# Reshaping a minibinder against a Shinella DnaA domain protein

A tyrosine at the end of an alanine-rich helix marks a largely nonpolar site on the target, a chromosomal replication initiator DnaA C-terminal domain-containing protein from Shinella.

Target sequence: MITCRLITEAVAAAYSVPVLQLYSRRRDAGTVLPRHMAWTLASRLTTQSYSAIGRHMGGRDHATVMHGVAKIRAALETDAQIATNYQALVDAVTLLADAGQSAERLRQCFNDIDPLDVAERILSSAFRDVLPSMEEIRALCFGVTHYAAECQRLYAEHDGGDQAAPNTALTDL

Starting binder: DKEIIEEIKKEEQNLNFLVFFYLVLEIAIEKMEKDKDKDKKKIKELKEKAKKVEKDIEAVLKMLKILFSEL

Folding the sequences together gives this model.
């Protein structure tokens, strides 16, 4: 059975954000989009009303949930990447529910595999198609996210720490 | 340089989604192969989807390697 909890866990894993952050009042784009996605998936995949979704998924009223759903539905018409991601989440939540599995296994990606070693091995394999194991895939995801954050930090230091005020970052919840 | 970083961020989001979806497919396939009443057609369909996702992951990793080399 598809639940609000399963949807929240799947969205959290897919967007690499903590579940508690999806429930929070943070308004940055990296949190607002996944939060609205989770509400929209819940409205499609469960029998819950907007009021019930709001109560289960961060203590929001129905009007706030309805606004977030409308924004995702509009984005589905104009942004091919959002449409692709939405459909992948629909499929993933359905498959996890049918398998009777939580997204808990997907959050346990901690291991000692060096993601750069995995990438080099996969890209340099000359004698066969060697597919990454589930553990190696988890290591790649972690490593890419980590190196991306490091690149951002290094570029902020190089640019002298210029702080452009994000004028619109707090507008839509 | 800023354009390269934005492309890296976009490809990393895509990679995370692809890996997430691949892991879900593997979980579903594993569960269905242990079922007494196996739906062999559905299992084959999921395995074909997993192969497509694996190719997409390889493509994204190659793009990221190029983008990082341009920093």
């Amino acid at each position: 059975m598809i639940t609000c909890r399963l949807i929240t866990e799947a969205v959290a894993a897919a967007y690499s954000v903590p579940v508690l952050q999806l429930y929070s009042r943070r308004r940055d784009a990296g949190t607002v989009l996944p939060r609205h996605m989770a509400w929209t998936l819940a409205s499609r995949l469960t029998t819950q009303s907007y009021s019930a979704i709001g109560r289960h998924m961060g203590g929001r009223d129905h009007a706030t949930v309805m606004h977030g759903v409308a924004k995702i539905r509009a984005a589905l018409e104009t942004d091919a990447q959002i449409a692709t991601n939405y459909q992948a989440l629909v499929d993933a939540v359905t498959l996890l529910a049918d398998a009777g599995q939580s997204a808990e296994r997907l959050r346990q990606c901690f291991n000692d595999i060096d993601p750069l070693d995995v990438a080099e091995r996969i890209l340099s394999s000359a004698f066969r198609d060697v597919l990454p194991s589930m553990e190696e895939i988890r290591a790649l995801c972690f490593g890419v996210t980590h190196y991306a954050a490091e690149c951002q930090r290094l570029y902020a230091e190089h640019d002298g720490g210029d702080q452009a005020a994000p004028n619109t970052a707090l507008t839509d919840l | 340089d800023k354009e390269i970083i934005e492309e890296i961020k976009k490809e990393e989001q895509n990679l995370n989604f692809l890996v997430f979806f691949y892991l879900v497919l593997e979980i579903a396939i594993e569960k269905m192969e242990k079922d007494k009443d196996k739906d062999k057609k559905k299992i084959k369909e999921l395995k074909e989807k997993a192969k497509k996702v694996e190719k997409d992951i390889e493509a994204v990793l190659k793009m990221l390697k190029i983008l990082f080399s341009e920093l």

This 71-residue minibinder met the site mainly through the first of its two helices. Each candidate was built on the best design so far, called the baseline, and compared with it. All structures and binding effects were computed, and none was tested experimentally.

## Val24 to Lys and Leu71 to Ile

The predicted result of these mutations was a large loss of binding. Binder Val24 had nestled against target Ala92, Leu95 and Leu96, while terminal Leu71 had no stable contact. The candidate could not be placed reliably. Burying a charge among nonpolar residues was a plausible cause, though the mutations were not separated.

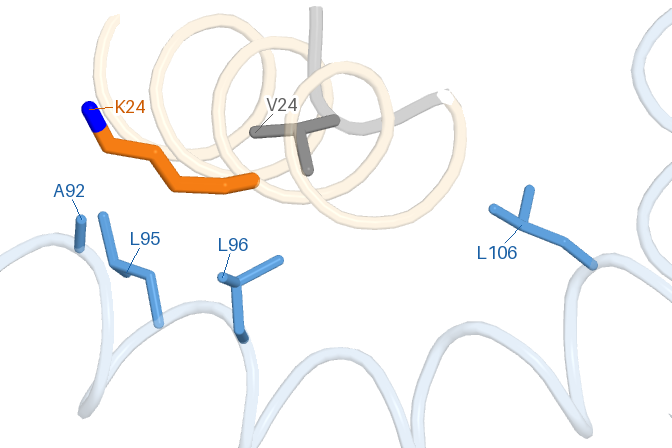
Binder Val24 to Lys, with the old side chain gray, the new one orange, and target Ala92, Leu95, Leu96 and Leu106 blue. Each close-up shows one of several predicted models, with close polar atoms joined by dashes; the text goes by what most predictions agree on, which may be fewer bonds.

## Asn16 to Val

Introducing valine here was predicted to lower binding. Binder Asn16 had hydrogen-bonded to the backbone of target Ala13 and Ala14. Valine, whose side chain cannot form such bonds, only grazed the surface, suggesting that the position needed a polar group.

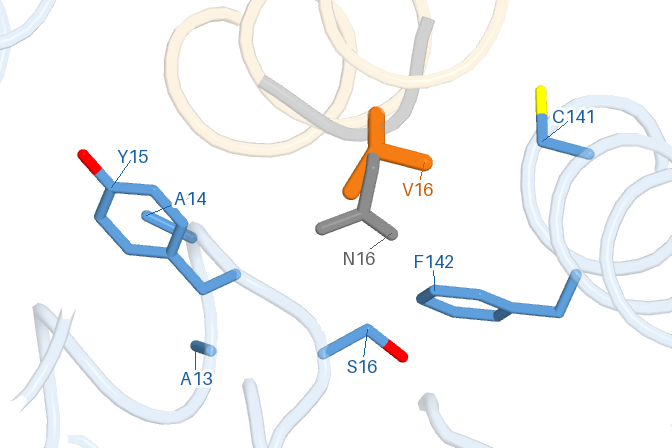
Binder Asn16 to Val beside target Ala13, Ala14, Ser16 and Cys141.

## Gln13 to Glu and Asn16 to Ser

Engineered into the baseline, this pair tightened predicted binding. Binder Glu13 rested on target Tyr15, as glutamine had. Binder Ser16 kept the bond to the target's Ala14 backbone and added hydrogen bonds to target Ser16 and Arg138, while binder Phe68 gained contact with target Cys141. The richer network may have helped, but neither mutation was tested alone. Both entered the baseline.

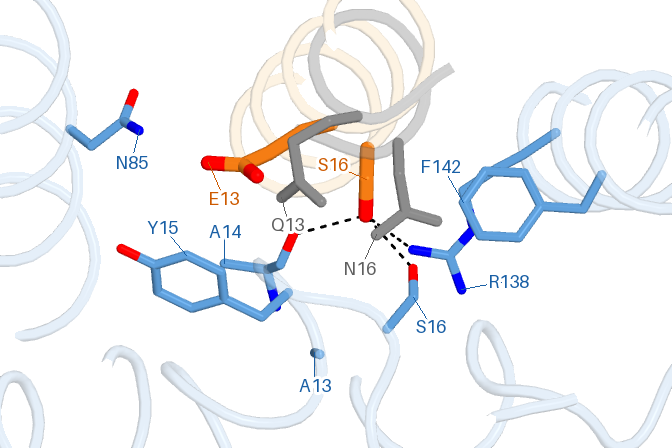
Binder Gln13 to Glu and Asn16 to Ser near target Ala14, Tyr15, Ser16 and Arg138.

## Ile8 to Leu and Val24 to Ile

The modeled complex bearing these mutations was much looser than the baseline's. Binder Leu8 lost isoleucine's contact with target Thr145, and binder Glu12 lost its hydrogen bond to that residue. Binder Ile24 kept valine's partners and also reached target Leu106. Either lost packing at position 8 or extra bulk at 24 could have unsettled the helix.

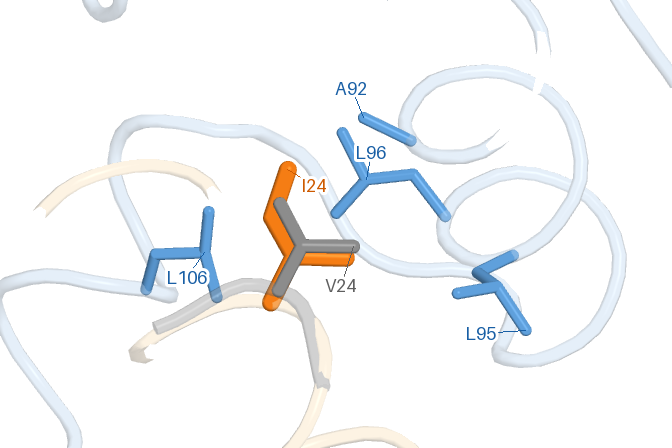
Binder Val24 to Ile among target Ala92, Leu95, Leu96 and Leu106, with the old binder laid onto the new pose.

## Phe21 to Pro and Leu71 to Phe

The prediction for this pair was a severe loss. Binder Phe21 had lain against target Asp91 and Ala92, whereas Leu71 only brushed target Ala148 and Gln152. No dependable arrangement of the complex emerged. Proline removes both the aromatic ring and a backbone hydrogen bond within the helix, making it the likelier culprit.

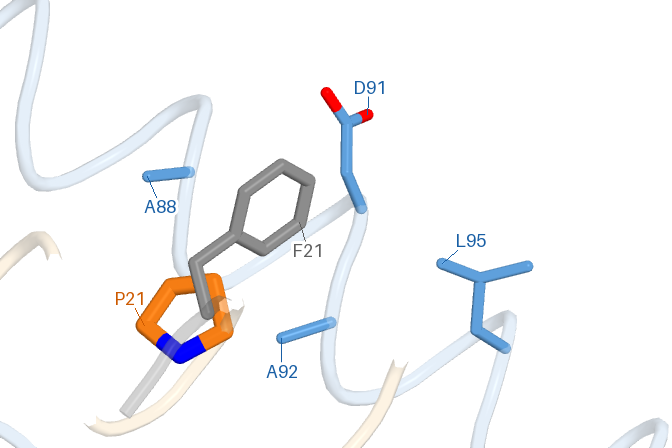
Binder Phe21 to Pro near target Asp91 and Ala92, with the candidate laid onto the earlier pose.

## Phe20 to Trp

Introducing tryptophan was expected to lower binding sharply. Binder Phe20 had sat among target Ala10, Ala13, Ala14, Leu89, Ala92 and Leu106. Tryptophan lost Leu106, the binder shifted, and its Ser16 let go of the target's Ala14 backbone. The larger ring apparently fitted poorly, and a new salt bridge from binder Lys49 to target Asp91 did not compensate.

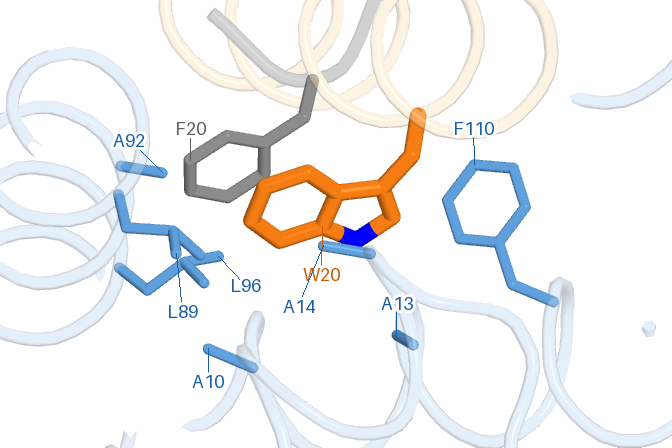
Binder Phe20 to Trp among target Ala10, Ala13, Ala14, Leu89 and Ala92.

## Leu61 to Trp

Built into the second helix, this mutation roughly preserved predicted binding. The side chain traded target Ile137 for Leu140, while some first-helix contacts disappeared, including the bond from binder Ser16 to target Arg138. This nonpolar patch seemed to tolerate bulk without rewarding it, and the baseline kept leucine.

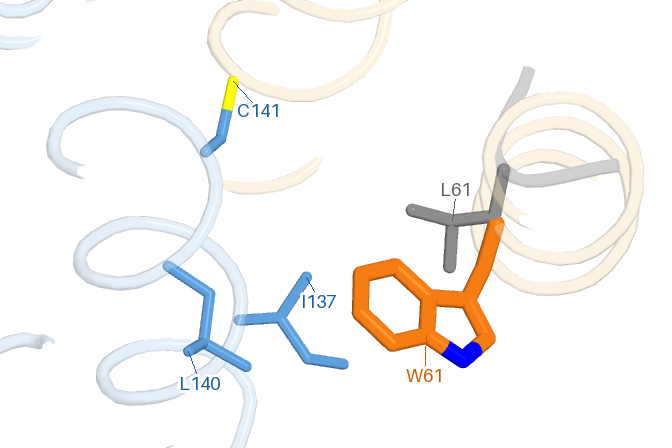
Binder Leu61 to Trp beside target Ile137, Leu140 and Cys141.

## Ser16 to Gln

The complex with glutamine was predicted to be looser. Serine's hydrogen bonds to target Ala14, Ser16 and Arg138 gave way to glancing contacts, and the binder moved. Polarity alone seemed insufficient: glutamine was probably too long to bond with partners so close.

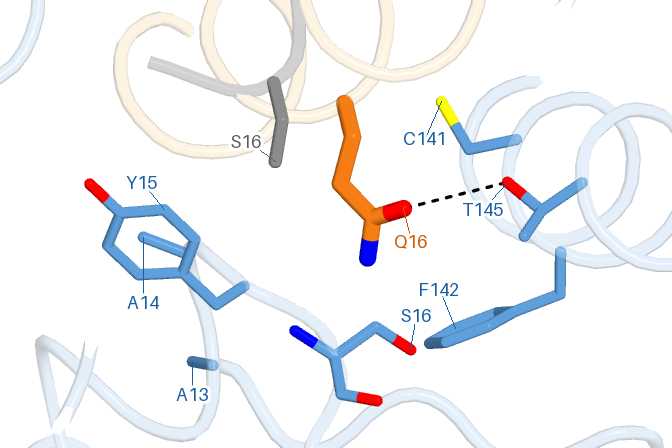
Binder Ser16 to Gln near target Ala14, Tyr15, Ser16, Cys141 and Thr145.

## Glu13 to Phe

The computed effect of this mutation was a large loss. Binder Glu13 had leaned on target Tyr15, but phenylalanine found no lasting partner, and neighboring Glu12 lost its bond to target Thr145. A nearby tyrosine did not guarantee ring stacking, and this position appeared to suit a flexible polar side chain.

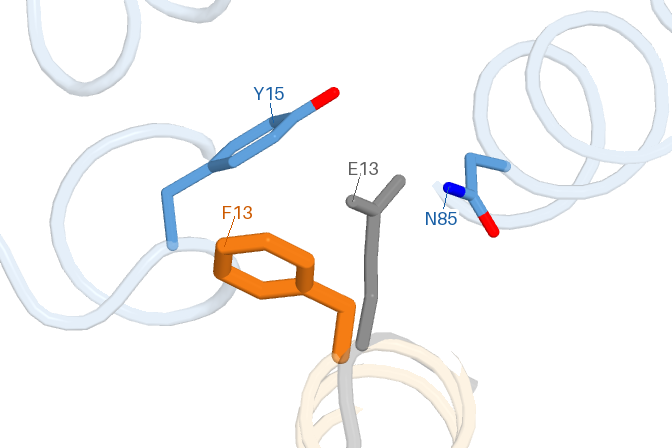
Binder Glu13 to Phe beside target Tyr15 and Asn85.

## Leu25 to Lys and Glu30 to Val

Introducing these mutations was predicted to weaken binding greatly. Binder Leu25 had skimmed target Leu95, and binder Glu30 had formed a salt bridge with target Arg105. Neither replacement engaged the target, and the binder shifted. Losing the charge pair was a reasonable explanation, although Lys25 may have contributed.

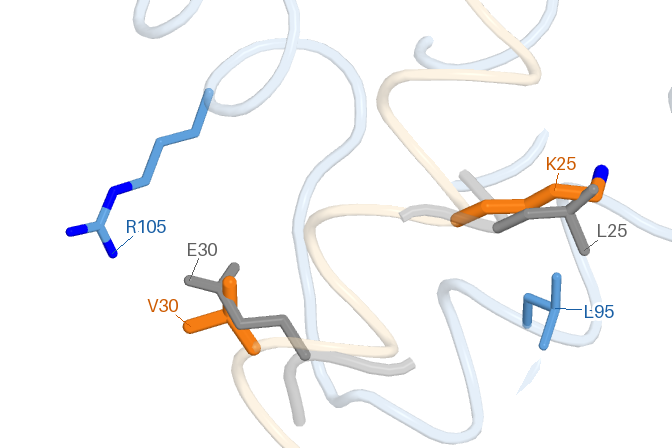
Binder Leu25 to Lys and Glu30 to Val with target Leu95 and Arg105.

## Ile5 to Lys and Phe68 to Tyr

Added to the baseline, this pair left predicted binding about the same and was not kept. Binder position 5 lost a faint touch on target Gln152, and position 68 lost its packing against target Cys141 and Val144. The contacts did not explain why these losses cost so little.

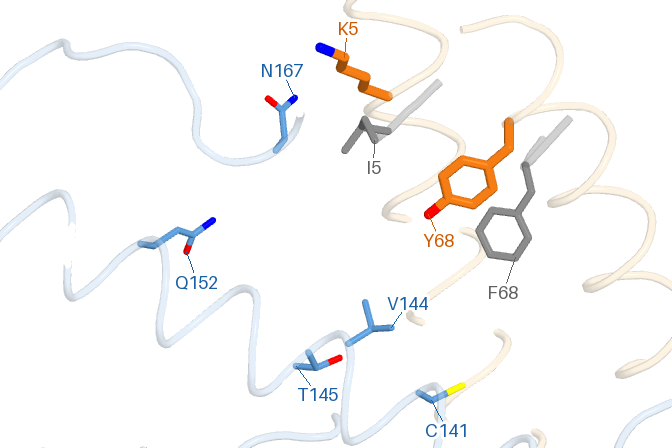
Binder Ile5 to Lys and Phe68 to Tyr near target Cys141, Val144, Thr145 and Gln152.

## Lys9 to Asn and Ser16 to Phe

The modeled complex carrying this pair was far looser. Binder position 9 had no regular contact before or after. Binder Phe16 lay against target Cys141 but gave up serine's hydrogen bonds. Together with the valine and glutamine results, this pointed toward a need for a small polar residue, without clearing Asn9.

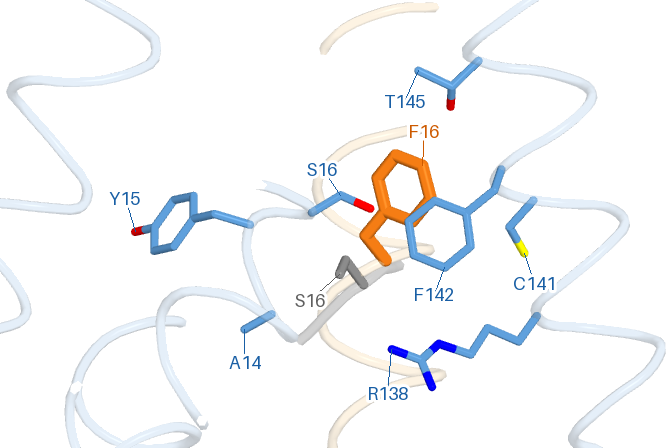
Binder Ser16 to Phe among target Ala14, Ser16, Arg138 and Cys141.

## Phe68 to Tyr

The prediction for this mutation alone was a gain, and it joined the baseline. Binder Tyr68 gave up phenylalanine's packing against target Cys141 and Val144 without finding a firm partner, so the contacts left the gain unexplained. The comparison suggested that Lys5 had offset the benefit in the earlier pair.

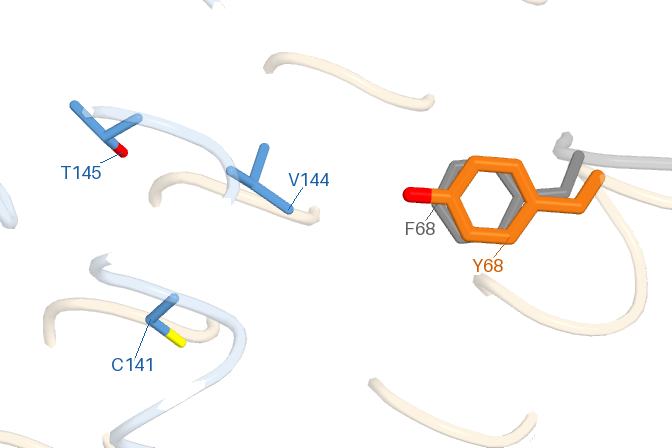
Binder Phe68 to Tyr beside target Cys141, Val144 and Thr145.

## Glu12 to Lys

Introducing lysine was expected to lower binding. Neither side chain held a persistent target contact in this comparison, although binder Glu12 had bonded to target Thr145 in earlier models. The charge reversal may have been unfavorable at longer range, but direct contacts offered no explanation.

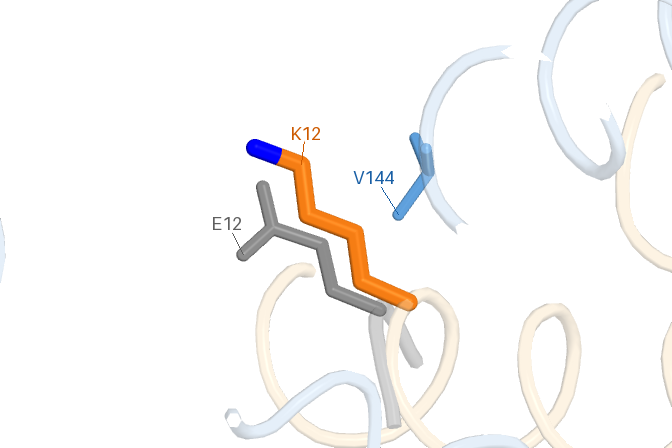
Binder Glu12 to Lys near target Val144.

## Ile5 to Arg and Leu23 to Thr

Engineered into the baseline, these mutations tightened predicted binding and were kept. Binder Arg5 hydrogen-bonded to target Gln152, where isoleucine had made no lasting contact. Binder Thr23 left target Leu106, retained Cys109, reached Phe110 and hydrogen-bonded to Glu135. Binder Phe20 also gained target Phe110, and binder Asn14 bonded to target Gln81. Both replacements found polar partners, so either might have driven the gain.

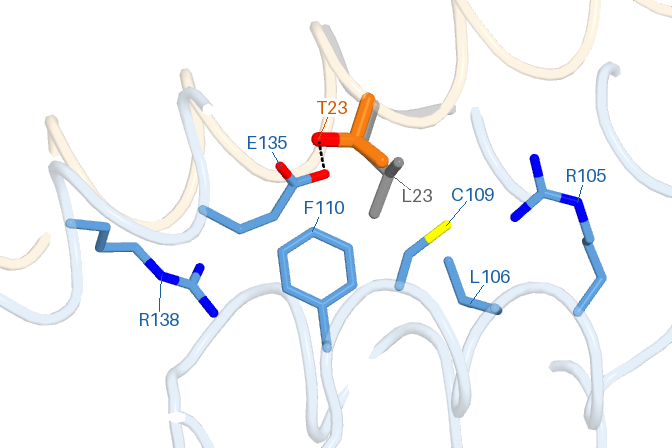
Binder Leu23 to Thr among target Leu106, Cys109, Phe110 and Glu135.

## The resulting design

The best design combined Ile5 to Arg, Gln13 to Glu, Asn16 to Ser, Leu23 to Thr and Phe68 to Tyr.

Final sequence: DKEIREEIKKEEENLSFLVFFYTVLEIAIEKMEKDKDKDKKKIKELKEKAKKVEKDIEAVLKMLKILYSEL

It was predicted to bind far better than the starting binder. In its confidently modeled interface, binder Glu13 hydrogen-bonded to target Asn85, and binder Glu12 and Tyr68 both bonded to target Thr145, hinting at a role for the tyrosine hydroxyl.

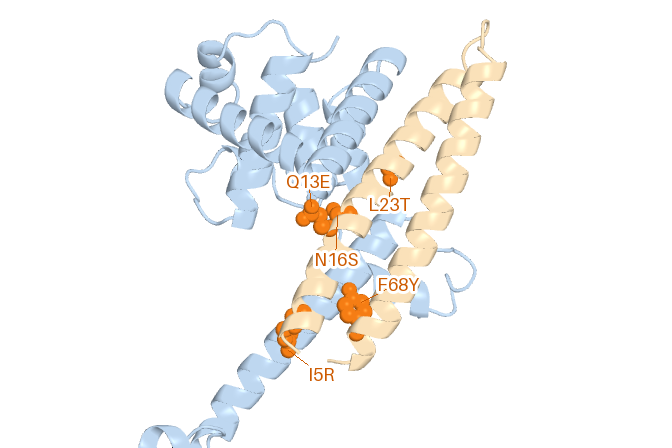
The final complex, with the target pale blue, the binder pale orange and the mutated side chains as orange spheres.

## What the target wants from a binder

The predictions favored a nonpolar core on the binder's first helix: Phe17 against target Tyr15 and Leu89, Phe20 in the alanine-lined pocket, Phe21 over target Ala92, and a compact Val24 beside target Leu95 and Leu96.

Around that core, they favored polar side chains of suitable reach. These included a small hydrogen-bonding residue at binder position 16, glutamates at 12 and 13, Glu30 opposite target Arg105, and tyrosine at 68. Binder Arg5 and Thr23, facing target Gln152 and Glu135, were supported only as a pair.

The models argued against tryptophan at binder position 20, phenylalanine at 13, lysine at 12, and nonpolar or long side chains at 16. Less directly, paired mutations warned against charge or extra bulk at 24, proline at 21, and removing the acid at 30.